Student: How does a small protein grip a site that combines greasy side chains, a strand with backbone hydrogen bonds to offer, and scattered charges? The target is an NAD(P)-binding domain-containing protein from Nostocales, and the binder is a 63-residue minibinder.

Target sequence: MDTPNSLCNLNTGHVIELGIIGLGRMGANMARRLTQAGHTVIGYTCQPQKAGALVQEGAIARGVTSFVELVDALTKPRIIWLMLPAATLNATLHTLMPLLNTDDIVVDGGNSYYIKEKW

Starting binder: DETFYFKIYPLGDSKERAKKILERISKEIRKAIKENLDIIYEDEETRFEVKDRYLYFVIEFYN

In silico complex, binder last:
Amino acid sequence: MDTPNSLCNLNTGHVIELGIIGLGRMGANMARRLTQAGHTVIGYTCQPQKAGALVQEGAIARGVTSFVELVDALTKPRIIWLMLPAATLNATLHTLMPLLNTDDIVVDGGNSYYIKEKW
Amino acid sequence: DETFYFKIYPLGDSKERAKKILERISKEIRKAIKENLDIIYEDEETRFEVKDRYLYFVIEFYN
Repeated sequence: MDTPNSLCNLNTGHVIELGIIGLGRMGANMARRLTQAGHTVIGYTCQPQKAGALVQEGAIARGVTSFVELVDALTKPRIIWLMLPAATLNATLHTLMPLLNTDDIVVDGGNSYYIKEKW
Repeated sequence: DETFYFKIYPLGDSKERAKKILERISKEIRKAIKENLDIIYEDEETRFEVKDRYLYFVIEFYN
């Protein structure tokens, strides 16, 4: 009896928890897609009204206004995605990296030339 | 053609976990990027590259 089984997967899959620093057009769109897929996004922006609007639409689970608050809100080991202009990247890394553990991951999306041209 | 490079800073020995996570969310990242492009591309590819000791997640859109 060689019947291929397309059984209903009872596992819900692993929800990934991400921090996103930089909620411009691309960062907000990433947050929406990730949240719609069932992941948890904690977003940082220096514009609290923008963070609040994104929470209300369901694009992010939570908005934070400091890097310490972001790091404290994320479950270890952490994943933080940067969607920032290149000019702010080094200062952001300098402030953020000392707050992180060796198991944490930072992804820099603002270092792409094409992303800079479109943001 | 448009190519997006995402530089990964694995603190310590988290490189393989970073790859697994990025592969798992790759579909949603690609969708978000495509929605912001003015050009419709027919093909796309994702890969990891190592350059100058850094790990990159690479998304390439092309026709």

Tutor: It has to cover the nonpolar surface while leaving polar groups with partners or water. Every structure here, and every gain, loss or tie, is a computational estimate rather than a measurement. Each mutant is compared with the reference, the best design so far.

Student: The binder's Arg24, in its first helix, lies against the target's His14 and Ile16 and hydrogen-bonds to the His14 backbone. If I can only afford swaps that improve binding, does R24E qualify?

Tutor: It qualifies; predicted binding goes up, and this mutant becomes the reference. Glu24 keeps both neighbors but loses the hydrogen bond, while binder Arg17 gains contact with target Asp103. The contacts don't clearly explain the gain.

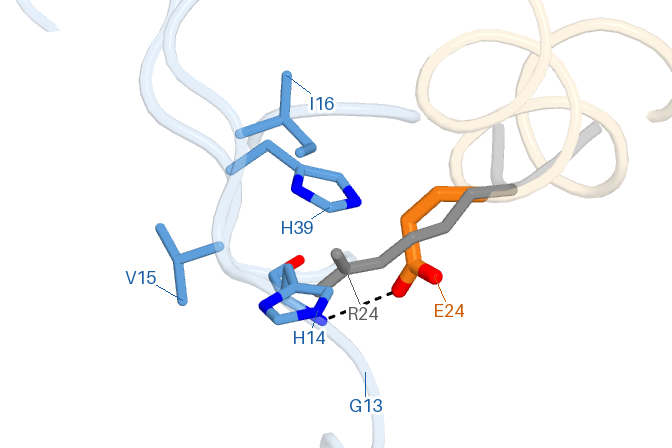
R24E near target His14 and Ile16, with the old side chain gray, the new one orange and target residues blue. These views use one predicted model apiece and draw its polar contacts as dashes; the text follows the consensus of the predictions, so the two can differ.

Student: Does S14A+L22M+N36S+K51H weaken or strengthen binding? In the helix, Ser14 touches the target's Asp103 and Ile105, Leu22 its Trp81 and Val107, and Asn36 its Met26. Lys51, on the second strand, has no steady partner.

Tutor: It is predicted to strengthen it, so all four swaps join the reference. Ala14 and Met22 keep the same partners. Ser36 stays on Met26 and adds hydrogen bonds to target Asn29 and, through backbone, Arg25. The binder's His51, Tyr5 and Tyr56 all gain contact with target Trp119. That aromatic cluster may help, but no single swap can take the credit.

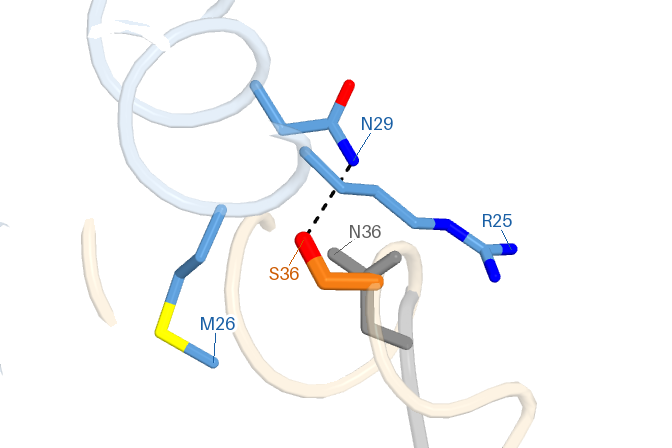
N36S with target Arg25, Met26 and Asn29.

Student: What happens with T3E+D13H+E24S+S36Y? Thr3 grazes the target's Tyr113 and Lys116, Asp13 its Asp103, and Glu24, by now only lightly, its Gly13, His14 and Ile16. Ser36 has the contacts you just described.

Tutor: Modelled binding stays put, and so does the reference. His13 makes a backbone hydrogen bond with target Asp103, and Tyr36 spreads over target Arg25, Met26 and Asn29. However, binder Met22, Ile29 and Leu37 each lose a nonpolar contact, so gains and losses may cancel.

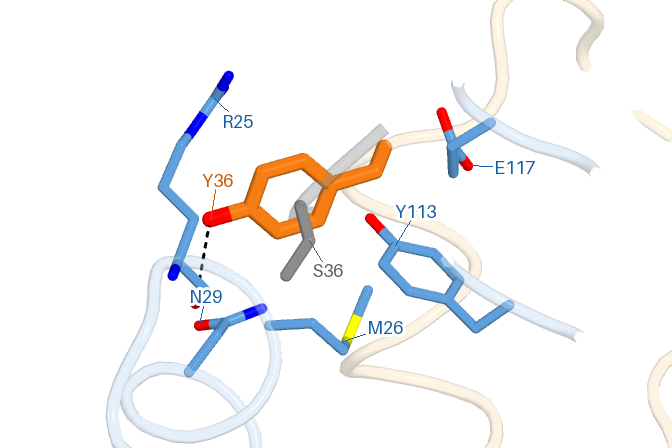
S36Y with target Arg25, Met26 and Asn29.

Student: Ala14 rests on the target's Asp103 and Ile105. What would you expect A14V to do to binding, if anything?

Tutor: It is expected to weaken it. Valine touches the same pair, but binder Leu11 loses its backbone hydrogen bonds to target Asp103 and Asp104, while Gly12 gains one to Thr102. The branched side chain may nudge the end of the binder's strand out of place.

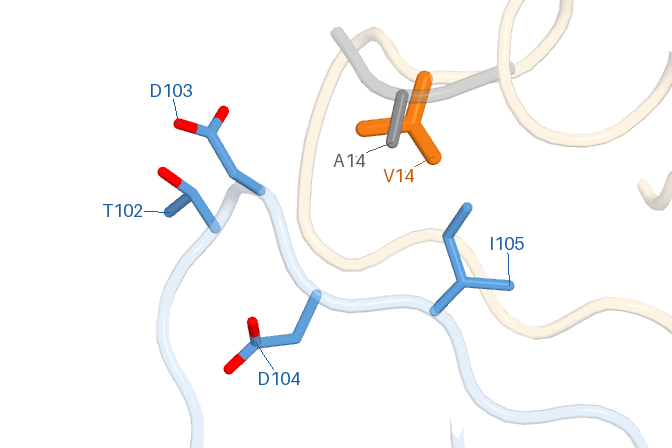
A14V beside target Asp103 and Ile105.

Student: Glu28 lies mid-helix against the target's Arg33, Leu34 and Ala37. Is E28P an upgrade?

Tutor: No, more of a sidegrade in the prediction. Proline keeps all three contacts, which suggests the negative charge is dispensable. Proline usually strains a helix, though, so I would be wary of generalizing.

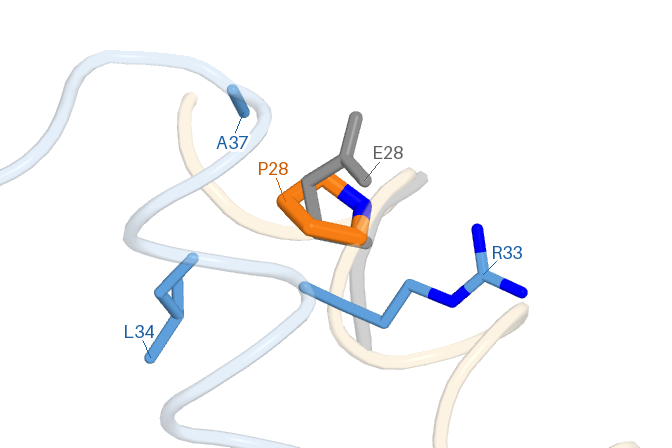
E28P against target Arg33, Leu34 and Ala37.

Student: Ile29 nestles against the target's Met30 and Trp81. Is the effect of I29V on affinity positive, negative or null?

Tutor: Null, as computed. Valine, one carbon smaller, lets go of Met30 but stays on Trp81, which seems to be enough.

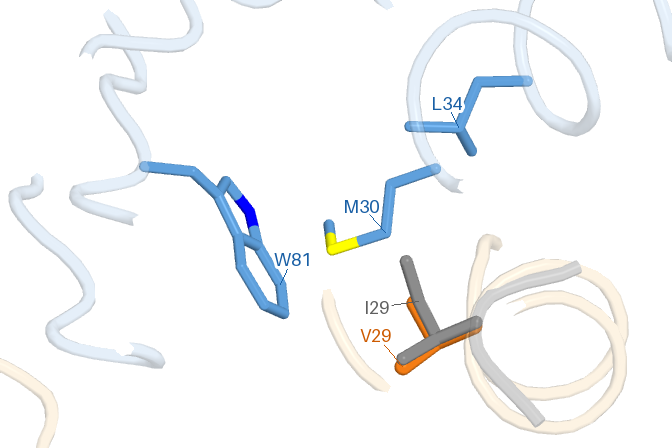
I29V near target Met30, Leu34 and Trp81.

Student: The helix residue Ser26 has no lasting contact with the target. Does S26A earn a place by improving binding?

Tutor: It doesn't; predicted binding is flat. Alanine generally suits helices, but it finds no target partner here either.

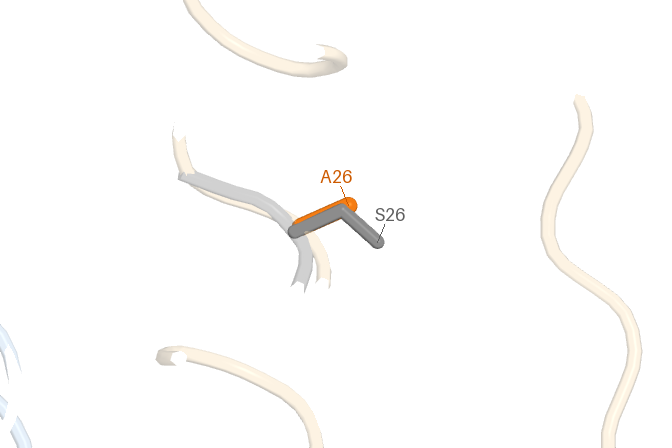
S26A, with no target residue close enough to be drawn.

Student: Does A14Y+I25F+K31E+I33T strengthen or weaken binding? Ala14 sits on the target's Asp103 and Ile105, and Ile25 on its Leu34, His39 and Trp81. Lys31 lies against the like-charged target Arg33, and Ile33 skims target Met26.

Tutor: The prediction is a large weakening. Phe25 adds target Ile16 and Leu18, Glu31 removes the like-charge pairing, and Thr33 settles on Met26. But Tyr14 and binder Ala18 both lose target Ile105, and Leu11 loses its bond to Asp103. Given A14V, bulk at position 14 is a suspect, though these swaps can't be separated.

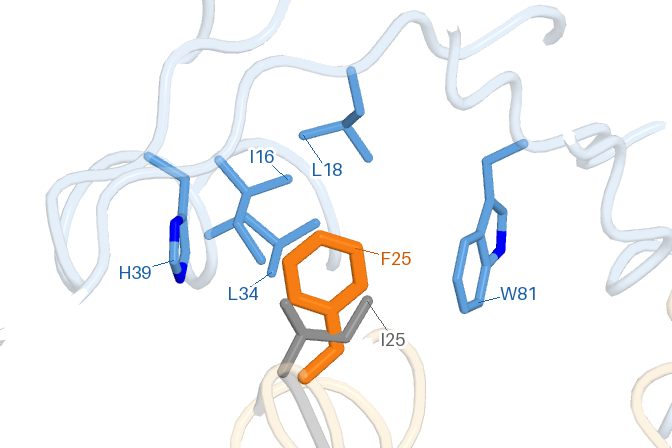
I25F among target Ile16, Leu18, Leu34, His39 and Trp81.

Student: On the binder's first strand, Phe6 rests on the target's Trp81 and Gly109. What happens in F6T?

Tutor: Predicted binding drops sharply. Threonine still reaches both, but binder Leu11 and Ala14 lose their hold on target Asp103. A small polar side chain probably cannot replace a broad ring against tryptophan.

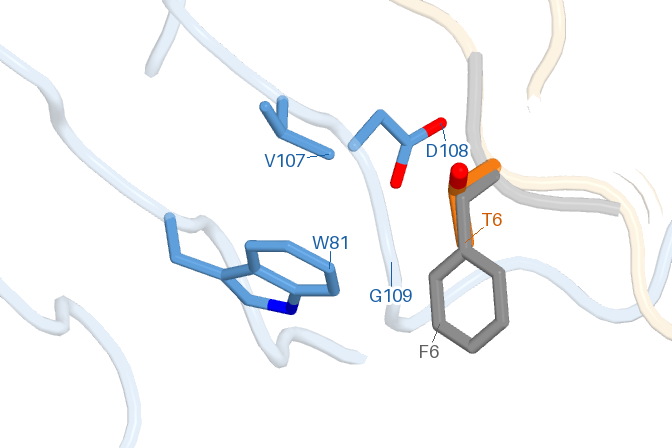
F6T with target Trp81, Val107 and Gly109.

Student: Ile8, on the same strand, only brushes the target's Ile105, Val106 and Val107. What would you expect from I8N?

Tutor: Much weaker binding is predicted. Asparagine brushes the same residues, and binder Leu11 and Ala14 again slip from target Asp103. Isoleucine favors strands and suits nonpolar surroundings, so it may support the binder's shape more than its light contacts suggest.

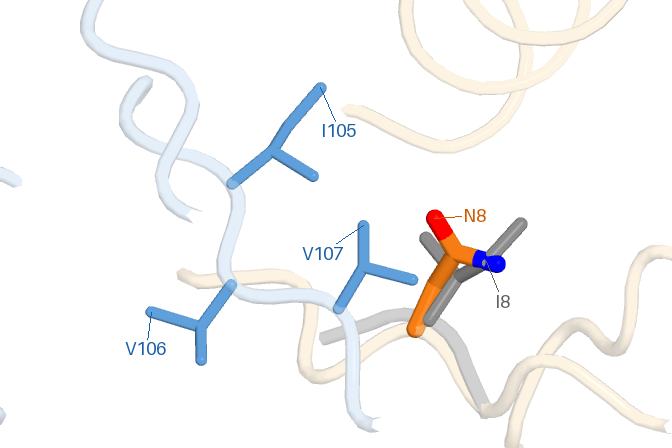
I8N alongside target Ile105, Val106 and Val107.

Student: Gly12, in the loop after that strand, just meets the target's Thr102 and Asp103. Is G12M an upgrade?

Tutor: No, a large predicted downgrade. Methionine finds no stable partner, and binder Leu11 loses target Leu100 and both backbone bonds, to Asp103 and Asp104. The turn may need a backbone shape that glycine adopts most easily.

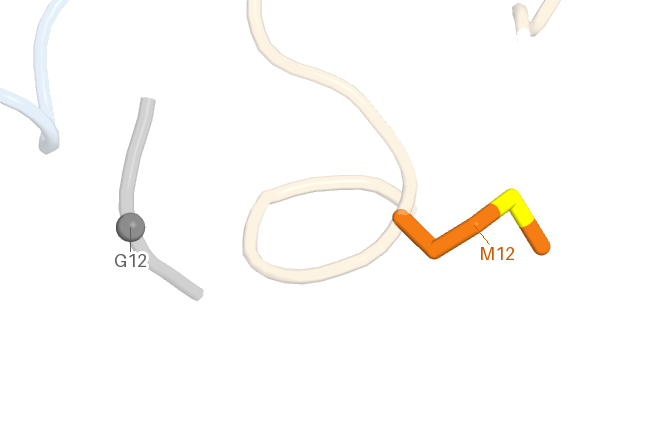
G12M, with the old binder laid onto the new pose and no target residue close enough to be drawn.

Student: Pro10 lightly touches the target's Asp104 and Ile105. Is the effect of P10T positive, negative or null?

Tutor: Negative, by the prediction. Threonine grazes target Thr102 and Asp104. Binder Leu11 again loses Leu100 and both backbone bonds, while Gly12 bonds to Thr102. Proline's rigid ring may hold the strand's end in position.

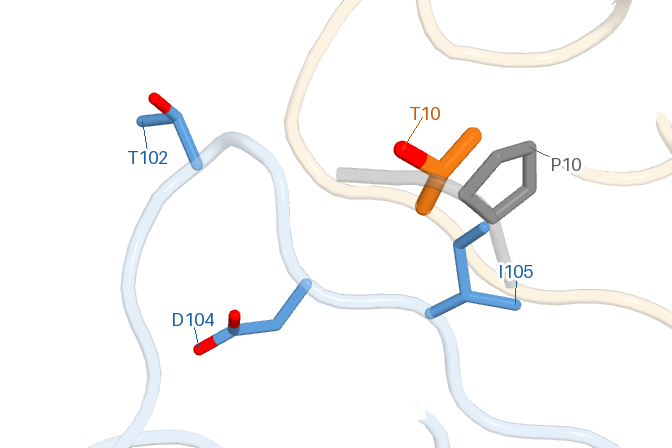
P10T near target Thr102, Asp104 and Ile105.

Student: Glu35 forms a salt bridge with the target's Arg33. On a budget that covers only improvements, does E35D qualify?

Tutor: It doesn't; computed binding is about level. Aspartate keeps the bridge and touches target Asn29, while binder Leu37 leaves target Met26. Either acid seems able to reach the arginine.

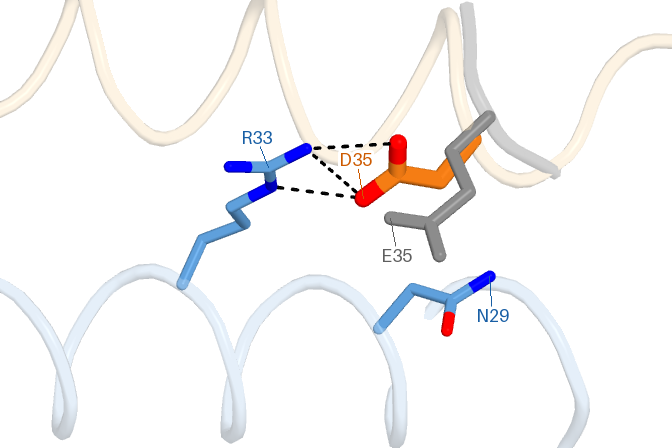
E35D with target Asn29 and Arg33.

Student: Back to Ile29, on the target's Met30 and Trp81. Does I29L weaken or strengthen binding?

Tutor: Neither; it is predicted to hold steady. Leucine keeps both partners, with small contact changes elsewhere. Together with valine, this suggests the spot accepts several aliphatic shapes.

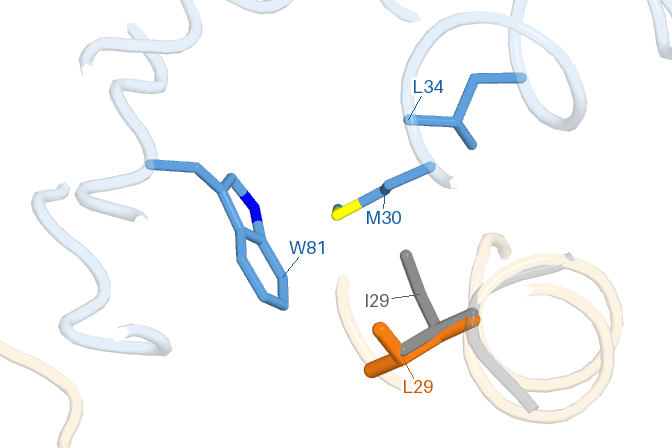
I29L near target Met30, Leu34 and Trp81.

Student: What happens with Y5D+I29Y+I33L+E35T? Tyr5 lies on the target's Ile115, Lys116 and Trp119. Ile29 meets its Met30 and Trp81, Ile33 skims its Met26, and Glu35 pairs with its Arg33.

Tutor: Modelled binding falls a long way, and the binder shifts position. Asp5 merely grazes target Asp108. Tyr29 trades Trp81 for target Met26 and Met83, Leu33 leans on Met26, and Thr35 loses the salt bridge. Lost aromatic packing, crowding or the missing charge could each contribute.

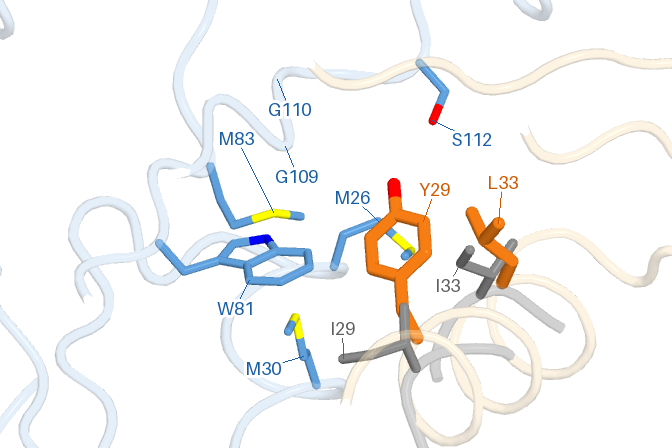
I29Y and I33L near target Met26, Met30, Trp81 and Met83.

Student: What would you expect from L11G+I25M+E28T+K31R? Leu11 touches the target's Leu100 and Asp104 and bonds to the backbone of Asp103 and Asp104. Ile25 meets its Leu34, His39 and Trp81, Glu28 its Arg33, Leu34 and Ala37, and Lys31 its Arg33.

Tutor: Binding is expected to be far weaker. Gly11 is left with just a backbone bond to target Thr102. Met25 trades His39 for target Ile16, Thr28 loses Ala37, and Arg31 still faces a like charge. Losing the leucine anchor is a plausible cause, though it isn't tested alone.

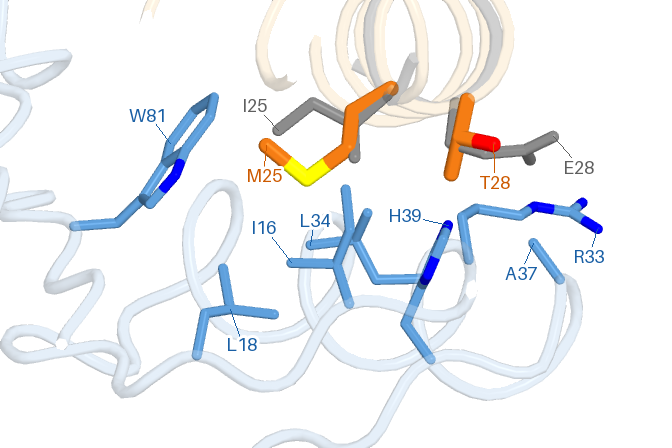
I25M and E28T near target Ile16, Arg33, Leu34 and Trp81.

Student: Is K7P+I21V+E28P+I33V an upgrade? Lys7 makes a backbone bond with the target's Asp108, and Ile21 sits on its Ile16 and Ile79. Glu28 lies on its Arg33, Leu34 and Ala37, and Ile33 skims its Met26.

Tutor: No, a predicted downgrade. Pro7 keeps a backbone bond and Pro28 its neighbors, while Val33 makes only glancing contacts. Val21 loses Ile16, binder Ala14 loses target Ile105, and Leu11 loses its bond to Asp103. E28P alone is neutral, so suspicion falls on the other swaps or the combination.

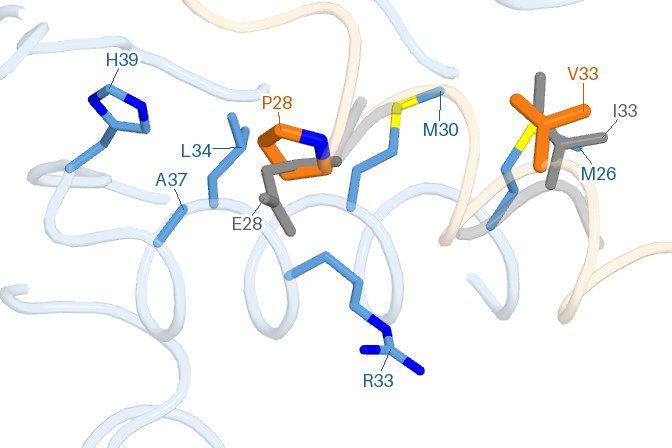
E28P and I33V near target Met26, Met30, Arg33, Leu34 and Ala37.

Student: Which design comes out best, and what does this target want?

Tutor: The best carries R24E+S14A+L22M+N36S+K51H. It is predicted to bind better than the start, with a confidently modelled interface.

Final binder: DETFYFKIYPLGDAKERAKKIMEEISKEIRKAIKESLDIIYEDEETRFEVHDRYLYFVIEFYN

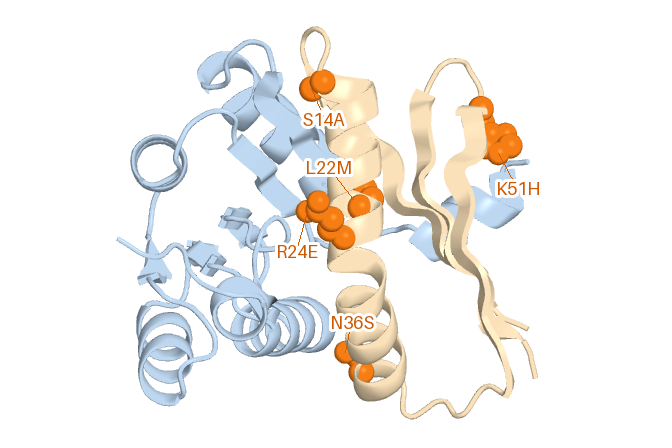
The whole final complex, with the target pale blue, the binder pale orange and side chains that differ from the start as orange spheres.

Tutor: The predictions favor a binder strand whose Lys7, Tyr9 and Leu11 pair backbone to backbone with the target's Asp108, Val106, Asp104 and Asp103. Along it, they favor an aromatic ring at 6 against target Trp81, a nonpolar residue at 8, and the Pro10, Leu11, Gly12 stretch left intact.

On the helix, they favor a small residue at 14 and nonpolar side chains at 21, 22, 25 and 29, covering the target's Ile79, Val107, Leu34 and Trp81. Position 29 accepts isoleucine, valine or leucine. Glutamate fares better than arginine at 24, and either acid at 35 pairs with target Arg33. Ser36 near target Asn29 and the rings at 5, 51 and 56 around target Trp119 belong to the best design, though their separate worth is unknown.

The modelled losses warn against bulk at 12 or 14, small polar residues at 6 or 8, and changes that loosen the strand's pairing with the target.